A nanobody against Wag31, swap by swap

The starting design is a 124-residue nanobody that sits on Wag31, a mycobacterial cell wall synthesis protein, using its CDR1 and CDR3 loops. Numbering runs sequentially along each chain, not by an antibody scheme.

Target sequence: MGDGELTAEDLRNVTFEKPPWGKRGYDEKSVQDFVALAARRLDGRGHLSAEDVRAVRFNKPPFGKRGFDEQQVDALLDDIAAAIADLDA

Starting design: QVQLVESGGSLVQPGGSLRLSCAASGRGLIPRAMGWFRQAPGKEREFVAAISLSSGSTNYADSAKGRFTLSRDNTKNTVYLQMNSLKPDDTAVYYCAANVVRLLVGDPEDYIYWGQGTQVTVSS

Co-folded model of the target and the binder:
């Protein structure tokens, strides 16, 4: 049985590319901190909800840093919100 | 990275009062709530109180109700814990913490950022 369900281990191993040329993405540390919180939730710890995931906001990276690609991060956030909603259902 | 800096920890006599403060600074996730935990020697970390930074709603542990008041100053990104009628059992390191979770349950797993702690000692 194939299980495409997102897991905490998937989140611990996730990587993001830099944004397209000429663009600045999301601050790397902020994204990493949030993904770690989401991994705790997928392991059954804490109370992070799908609504919390949809409401999260990331700063732009510091000057001289490009950060993580916004589209890739946003896509993962959608997957995280769906996975958490399934846990809460 | 968000930094939380606690202050106000001190030695006080039983029945005394202290005001702890915690200022948030730096870049990172924008916290939705801030709160206080404490840890006495040889004991597990214990929830004290949390406050929503948007609504001002609070959640207090039973041990804090009626004696401690948590408030916020959003213009300074600071929360304050007013502790009255202090008892020797209140002796602990008090840690400020911040989260992005809307529910104010006293679960440390909801908190992303933690301060280094401030010592409160209530001598008997």
């Amino acid at each position: 049985m194939g299980d495409g369900e997102l897991t905490a281990e998937d989140l611990r191993n996730v990587t993001f590319e830099k944004p397209p040329w000429g663009k600045r993405g999301y601050d790397e540390k902020s994204v990493q901190d949030f993904v770690a919180l989401a991994a705790r939730r997928l392991d059954g710890r804490g109370h992070l909800s799908a609504e919390d995931v949809r409401a999260v906001r990331f700063n732009k990276p510091p000057f001289g840093k490009r950060g993580f690609d916004e589209q890739q991060v946003d896509a993962l956030l959608d997957d995280i919100a769906a996975a958490i909603a399934d846990l809460d259902a | 990275q968000v930094q939380l800096v606690e202050s106000g920890g001190s030695l006080v006599q039983p029945g005394g009062s202290l005001r702890l403060s915690c200022a948030a600074s730096g870049r990172g996730l924008i916290p939705r709530a801030m709160g206080w935990f404490r840890q006495a020697p040889g004991k597990e970390r214990e929830f004290v109180a949390a406050i929503s930074l948007s609504s001002g709603s609070t959640n207090y542990a039973d041990s804090a109700k009626g004696r401690f008041t948590l408030s916020r100053d959003n213009t300074k990104n600071t929360v304050y814990l007013q502790m009255n009628s202090l008892k020797p059992d209140d002796t602990a390191v008090y840690y400020c913490a911040a989260n992005v979770v809307r529910l104010l349950v006293g679960d440390p797993e909801d908190y992303i950022y933690w301060g280094q702690g401030t010592q409160v000692t209530v001598s008997s």

In CDR1, Leu29 lies against target Asp33, Phe34 and Phe58. In CDR3, Val100 and Ile112 meet target Phe34 and Leu37, Val101 and Arg102 cover the stretch from target His47 to Asp52, and Glu109 and Asp110 face target Arg40, Arg45 and His47.

All structures and binding changes here are computed, and none has been checked by measurement. Every swap is in the binder. Each variant is built on and compared with the best design so far, and its swaps are kept only if it does better.

Variant 1. The swaps are p.Val101Ala + p.Asp107Glu + p.Glu109Met + p.Asp110Ser. Val101, Asp107 and Asp110 all touch target His47, while Glu109 forms salt bridges with target Arg40 and Arg45. Predicted binding goes down sharply. No reliable docked arrangement emerges, perhaps because two acidic groups are removed from a basic patch.

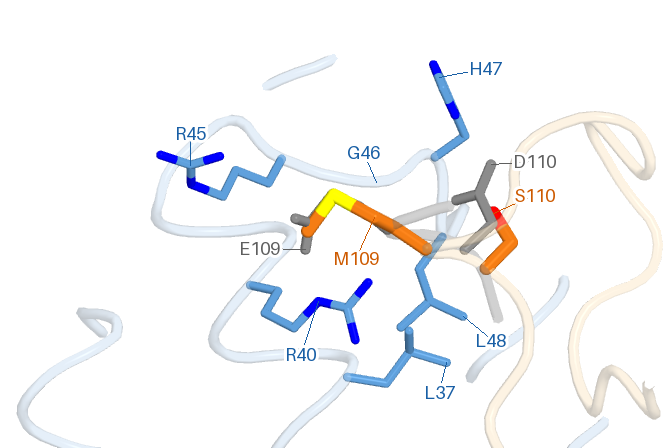
Swaps p.Glu109Met + p.Asp110Ser near target Arg40, Arg45 and His47, with old side chains gray, new ones orange and target residues blue. Here and below, any dashes link polar atoms that lie close in one sampled model; a bond that most other predictions lack is treated as absent in the text.

Variant 2. In p.Val101Leu + p.Arg102Leu + p.Glu109Asp, Val101 rests on target His47 and Leu48, Arg102 pairs with target Glu51, and Glu109 with target Arg40 and Arg45. With these swaps, binding is predicted to be better, making this the best design so far. Both leucines pack against target Asp52, and Asp109 keeps the Arg45 salt bridge. Closer packing may outweigh the lost salt bridges to Glu51 and Arg40.

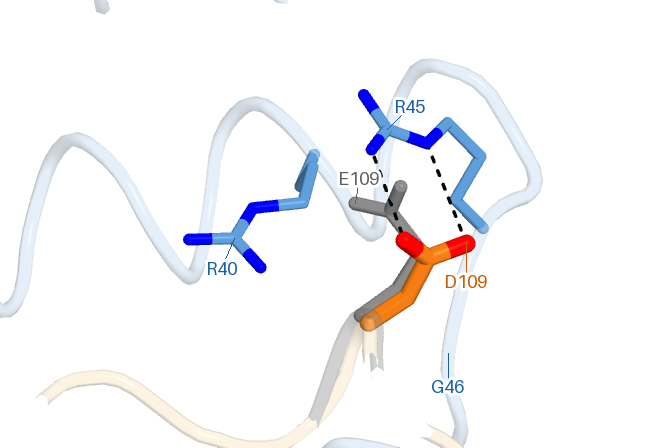
Swap p.Glu109Asp beside target Arg40, Arg45 and Gly46.

Variant 3. Next is p.Ile30Tyr + p.Leu101Val + p.Leu102His. Ile30 touches target Asn59, and the leucines cover target His47, Leu48, Glu51 and Asp52. In this model, the swaps appear to leave the binder much worse at binding. Tyr30 and His102 find no lasting partner, and the shorter Val101 loses His47, so both loops probably grip less well.

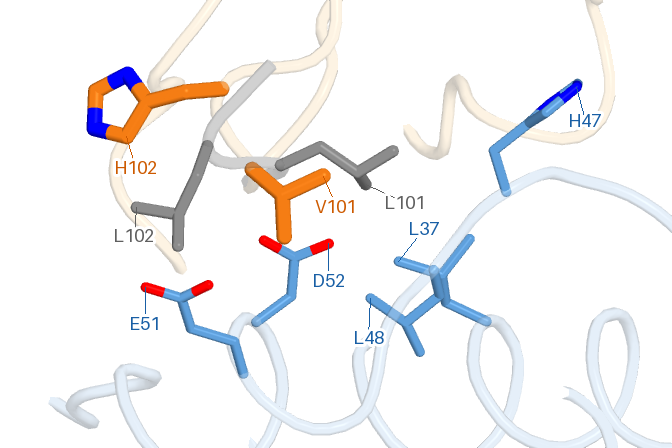
Swaps p.Leu101Val + p.Leu102His near target His47, Leu48, Glu51 and Asp52.

Variant 4. Here p.Arg32Lys + p.Val105Gly + p.Asp109Glu alters Arg32, hydrogen-bonded to the backbone of target Ala55; Val105, currently without a steady partner; and Asp109, against target Arg40 and Arg45. Introducing them lowers predicted affinity. Lys32 keeps its contacts and Glu109 regains the Arg40 salt bridge, though Leu102 stops packing against target Asp52. The contacts do little to explain the drop.

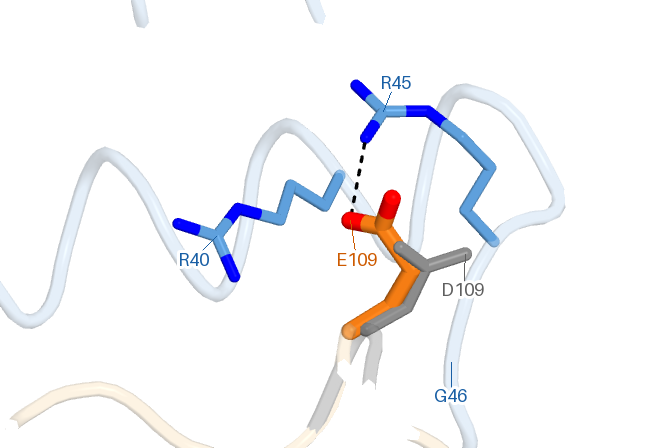
Swap p.Asp109Glu beside target Arg40, Arg45 and Gly46.

Variant 5. In p.Leu29Phe + p.Arg32Phe + p.Tyr113Arg, Leu29 nestles among target Ser30, Asp33, Phe34 and Phe58, Arg32 bonds to target Ala55, and Tyr113 to target Asp33. Modelled binding goes down steeply. Phe29 loses the leucine's packing, suggesting that a ring fits poorly there. Phe32 cannot supply the Ala55 hydrogen bond, and Arg113 pairs with Asp33 but brings positive charge close to target Lys29.

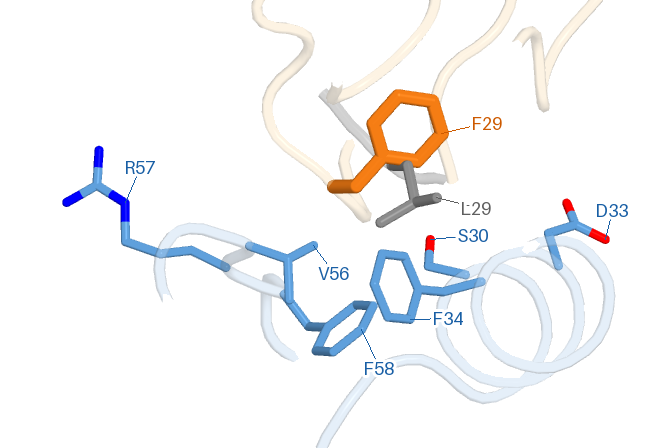
Swap p.Leu29Phe among target Ser30, Asp33, Phe34 and Phe58.

Variant 6. The set p.Val100Met + p.Asp109Tyr + p.Ile112Arg replaces residues touching target Phe34, the Arg40 and Arg45 pair, and Leu37, respectively. If it is made, binding is likely to be far poorer. The model cannot place the binder with confidence. Removing an acid beside arginines and putting a charge against a leucine are both plausible causes.

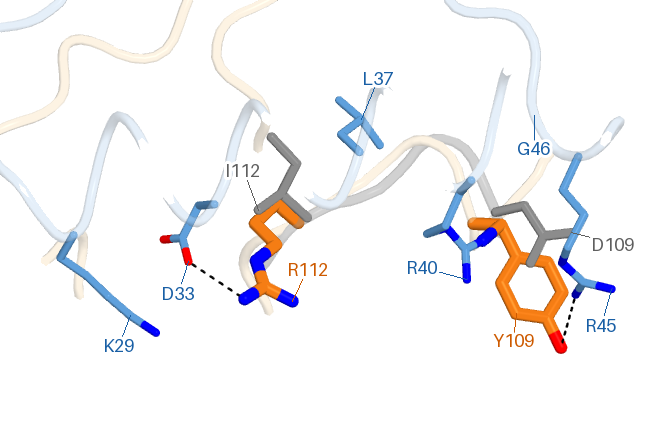
Swaps p.Asp109Tyr + p.Ile112Arg near target Leu37, Arg40 and Arg45.

Variant 7. Before p.Leu29Val + p.Leu102Thr + p.Asp110Glu, Leu29 contacts target Phe34 and its neighbors, Leu102 lies on target Glu51 and Asp52, and Asp110 hydrogen-bonds to target His47. In this model, the variant binds far less well. Glu110 preserves the His47 bonds, but Val29 loses Asp33 and Phe34, and Thr102 trades packing for another hydrogen bond to Asp52. The smaller side chains probably cover too little surface.

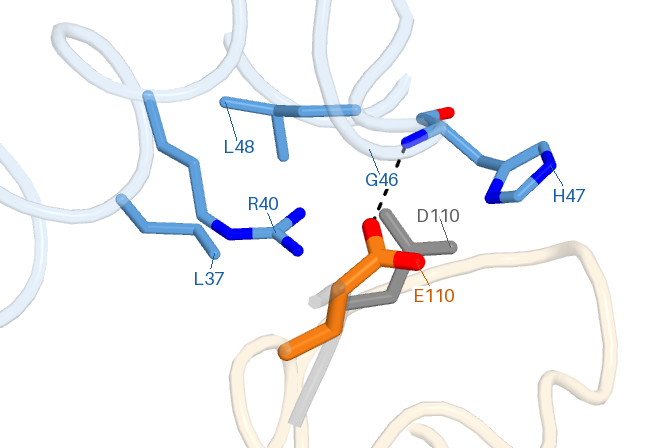
Swap p.Asp110Glu near target Arg40, Gly46 and His47.

Variant 8. In p.Leu53Phe + p.Leu101Val + p.Leu102Pro, Leu53 of CDR2 has no regular target contact, Leu101 touches target His47, Leu48 and Asp52, and Leu102 bonds through its backbone to Asp52. Introducing these swaps greatly lowers predicted affinity. Phe53 remains unengaged, Val101 again loses His47, and Pro102 makes no lasting contact. Proline lacks a backbone NH and restricts loop shape, either of which could cost the Asp52 bond.

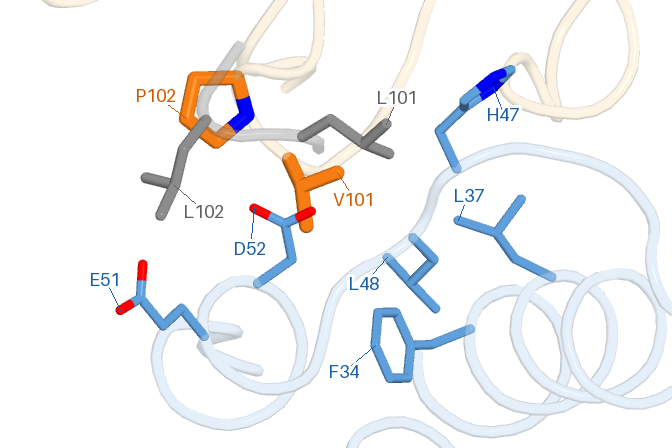
Swaps p.Leu101Val + p.Leu102Pro near target His47, Leu48, Glu51 and Asp52.

Variant 9. The swaps p.Arg27Leu + p.Leu29Gln + p.Leu102Phe change residues lying against target Pro62, the Phe34 and Phe58 patch, and Glu51 and Asp52, respectively. Predicted binding goes down. Leu27 keeps Pro62, and Phe102 extends to target Ala55, but Gln29 only grazes target Val56 through Asn59. A polar amide is probably a poor partner for the aromatic patch.

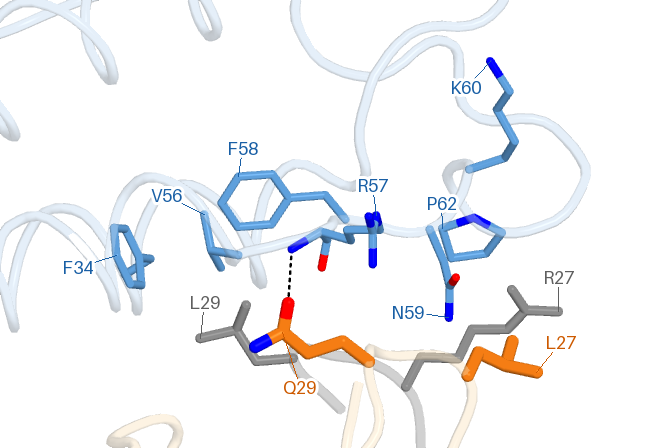
Swaps p.Leu29Gln + p.Arg27Leu near target Phe34, Phe58, Asn59 and Pro62.

Variant 10. With p.Arg32Lys + p.Leu101Val + p.Ile112Gln, the outgoing residues touch target Ala55, the His47, Leu48 and Asp52 group, and Leu37, respectively. Binding is expected to be much poorer. No trustworthy complex results. Trimming Leu101 while making position 112 polar may weaken hydrophobic packing at two places in CDR3.

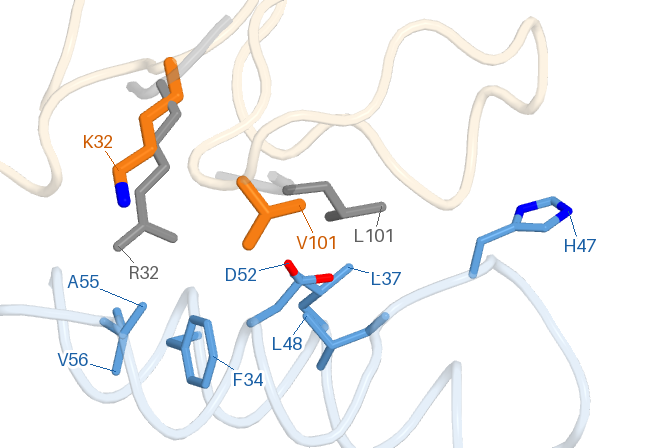
Swaps p.Leu101Val + p.Arg32Lys near target His47, Leu48, Asp52 and Ala55.

Variant 11. In p.Asp107Arg + p.Asp109Phe + p.Ile112Leu, Asp107 rests on target His47, Asp109 on target Arg40 and Arg45, and Ile112 on target Leu37. In this model, the binder appears far worse at binding, and its position becomes uncertain. Losing two acids and adding an arginine near a basic patch could account for this, so the conservative swap at 112 cannot be judged separately.

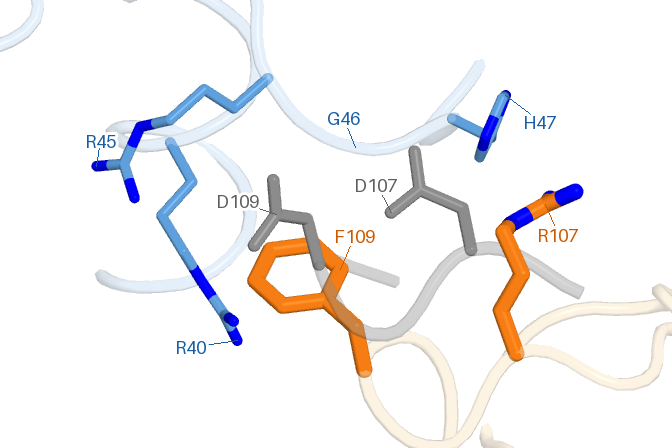
Swaps p.Asp109Phe + p.Asp107Arg near target Arg40, Arg45 and His47.

Variant 12. The set p.Ile30Arg + p.Arg32Lys + p.Asn99Thr replaces Ile30, against target Asn59; Arg32, bonded to target Ala55; and Asn99, which has no steady partner. Introducing it raises predicted affinity, giving a new best design so far. Arg30 merely brushes Asn59, Lys32 keeps the Ala55 hydrogen bond, and Thr99 stays unengaged. Binder Val105 regains target His47, but the contacts offer no clear explanation.

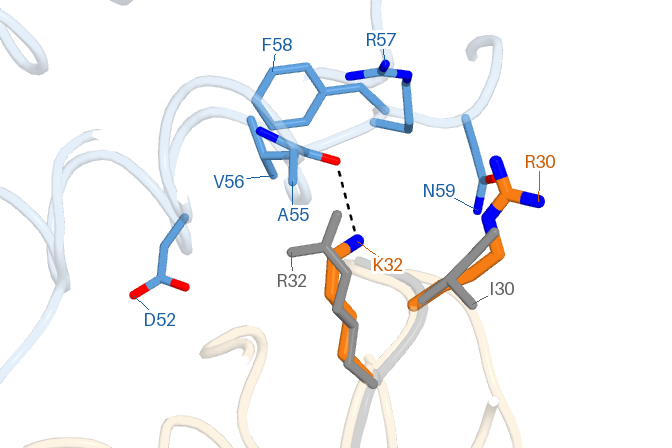
Swaps p.Arg32Lys + p.Ile30Arg near target Ala55, Phe58 and Asn59.

Variant 13. In p.Gly28His + p.Leu102Met + p.Asp109Asn, Gly28 bonds through its backbone to target Ser30 and Asn59, Leu102 meets target Glu51 and Asp52, and Asp109 meets target Arg40 and Arg45. Computed binding goes down. Met102 and Asn109 retain those contacts, but His28 loses Ser30, while binder Leu29 and Lys32 lose target Asp33 and Ala55. A shifted CDR1 or the missing charge at 109 may be responsible.

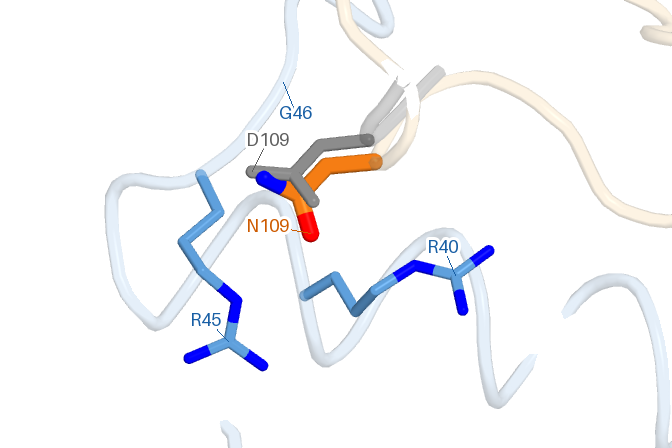
Swap p.Asp109Asn beside target Arg40, Arg45 and Gly46.

Variant 14. Next is p.Gly28Gln + p.Leu29Thr + p.Leu101Asn + p.Ile112His. Gly28 bonds to target Ser30 and Asn59, and the others pack against target Phe34 and Phe58, His47 and Leu48, and Leu37, respectively. If these swaps are made, binding is likely to be far poorer. The model settles on no dependable arrangement, plausibly because three hydrophobic side chains turn polar together.

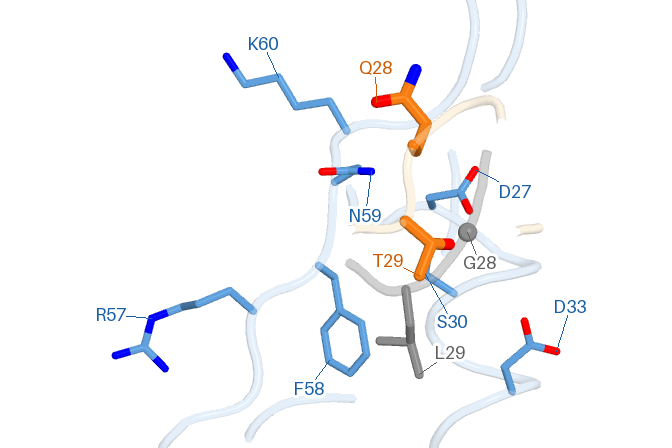
Swaps p.Leu29Thr + p.Gly28Gln near target Ser30, Asp33, Phe58 and Asn59, overlaid on the earlier design's pose.

Variant 15. In p.Leu101Gly + p.Asp109Glu + p.Ile112Glu, Leu101 covers target His47, Leu48 and Asp52, Asp109 meets target Arg40 and Arg45, and Ile112 touches target Leu37. In this model, the variant binds much less well and cannot be docked reliably. Glycine removes a packing side chain entirely, and Glu112 might be repelled by nearby target Asp33.

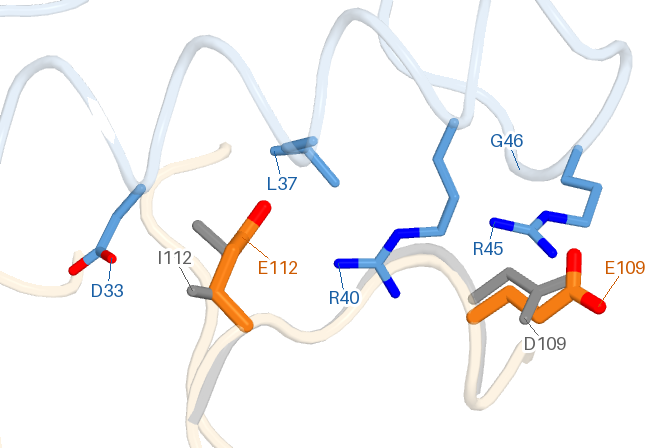
Swaps p.Asp109Glu + p.Ile112Glu near target Asp33, Leu37, Arg40 and Arg45, overlaid on the earlier design's pose.

Variant 16. Before p.Arg27Met + p.Arg30Ser + p.Leu102Arg + p.Asp109Thr, Arg27 pairs with target Asp27 and touches Pro62, Arg30 skims target Asn59, Leu102 meets target Glu51 and Asp52, and Asp109 meets target Arg40 and Arg45. Introducing these swaps lowers predicted affinity. Arg102 forms salt bridges with Glu51 and Asp52, and Thr109 stays against the arginines, but Met27 and Ser30 disengage. The new bridges apparently cannot offset a looser CDR1 and a neutral 109.

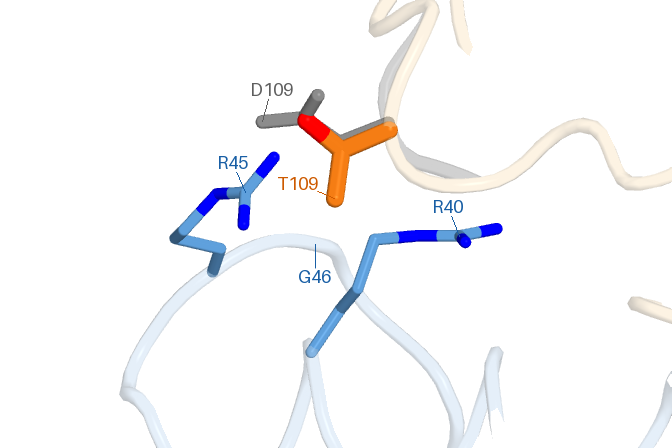
Swap p.Asp109Thr beside target Arg40, Arg45 and Gly46.

Variant 17. Of the residues changed in p.Leu53Phe + p.Leu103Val + p.Leu104Gly + p.Val105Gly, only Val105 regularly touches the target, at His47. Predicted binding goes up, and this becomes the best design so far. None of the new residues makes a lasting contact, but binder Asp107 gains a hydrogen bond to His47. Smaller side chains may let CDR3 settle more favorably, though no single swap can be credited.

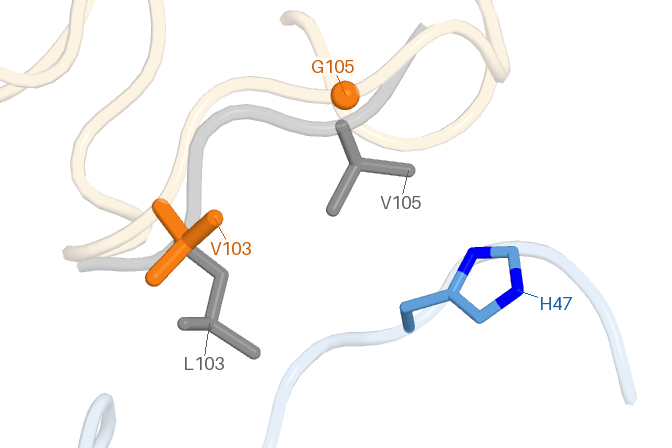
Swaps p.Val105Gly + p.Leu103Val near target His47.

Variant 18. In p.Leu29Val + p.Leu102Ile + p.Asp110Ser, Leu29 lies among target Ser30, Asp33, Phe34 and Phe58, Leu102 packs against target Glu51 and Ala55, and Asp110 holds target Gly46 and His47. With these swaps, binding is expected to be much poorer. Val29 again loses Asp33 and Phe34, Ile102 loses Ala55, and Ser110 keeps only the bond to the His47 backbone. These losses probably add up.

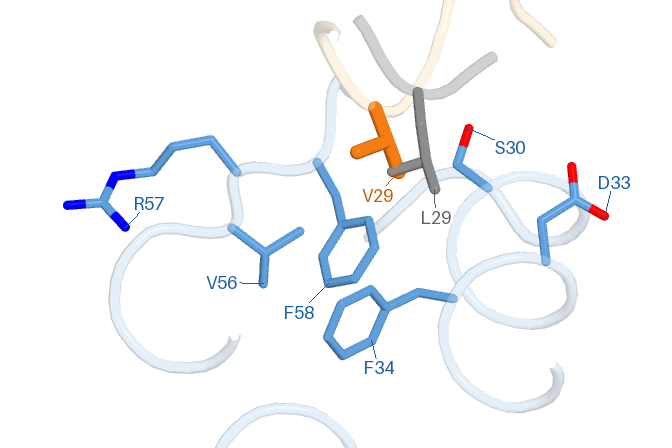
Swap p.Leu29Val among target Ser30, Asp33, Phe34 and Phe58.

Variant 19. In p.Lys32Ile + p.Asp110Thr + p.Tyr111Ser + p.Ile112Lys, the first three outgoing residues hydrogen-bond to target Ala55, His47 and Arg40, respectively, and Ile112 rests on target Leu37. In this model, the binder appears far worse at binding. No convincing placement is found, perhaps because the acid at His47 and the hydrophobic partner of Leu37 disappear together.

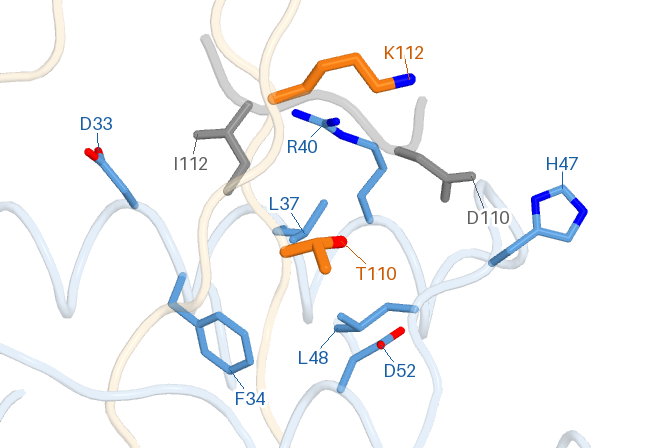
Swaps p.Asp110Thr + p.Ile112Lys near target Leu37, Arg40 and His47, overlaid on the earlier design's pose.

The best design overall is variant 17, which also carries the swaps from variants 2 and 12. It is predicted to bind far better than the starting design, and its interface is modelled with confidence.

Final design: QVQLVESGGSLVQPGGSLRLSCAASGRGLRPKAMGWFRQAPGKEREFVAAISFSSGSTNYADSAKGRFTLSRDNTKNTVYLQMNSLKPDDTAVYYCAATVLLVGGGDPDDYIYWGQGTQVTVSS

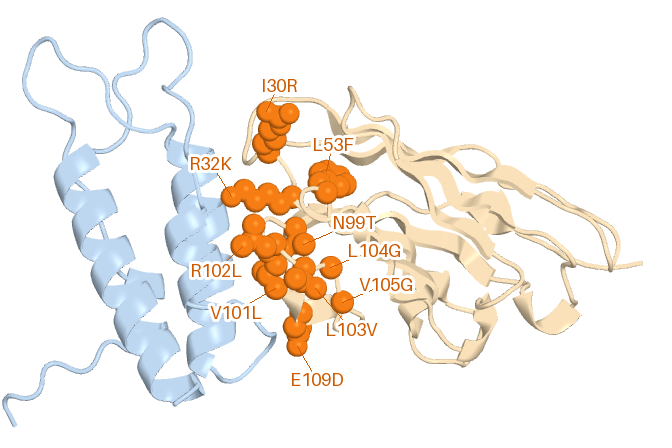
The whole final complex, with the target pale blue, the binder pale orange and side chains that differ from the start as orange spheres.

Because swaps always come in groups, what Wag31 wants is inferred from recurring patterns. The predictions favor aliphatic side chains of the right size: Leu29 against target Phe34 and Phe58, Val100 on Phe34, Leu101 on His47 and Leu48, Leu102 on Glu51 and Ala55, and Ile112 on Leu37. Every variant replacing Leu29 fares worse, and every one replacing Ile112 lacks a reliable placement.

They also favor binder aspartates at 107, 109 and 110, facing target His47, Arg40 and Arg45. Around these, the preferred design has Arg27 paired with target Asp27, Lys32 bonded to target Ala55, Tyr113 bonded to target Asp33, and backbone hydrogen bonds from binder 102 to Asp52 and from 109 and 111 to Arg40. Small residues are accommodated at binder 103 to 105.

The predictions argue against shrinking Leu29 or Leu101 or making them polar, putting proline at 102 or a charge at 112, and removing the acids facing the basic patch. Extra salt bridges, as variants 4 and 16 show, do not guarantee better predicted binding.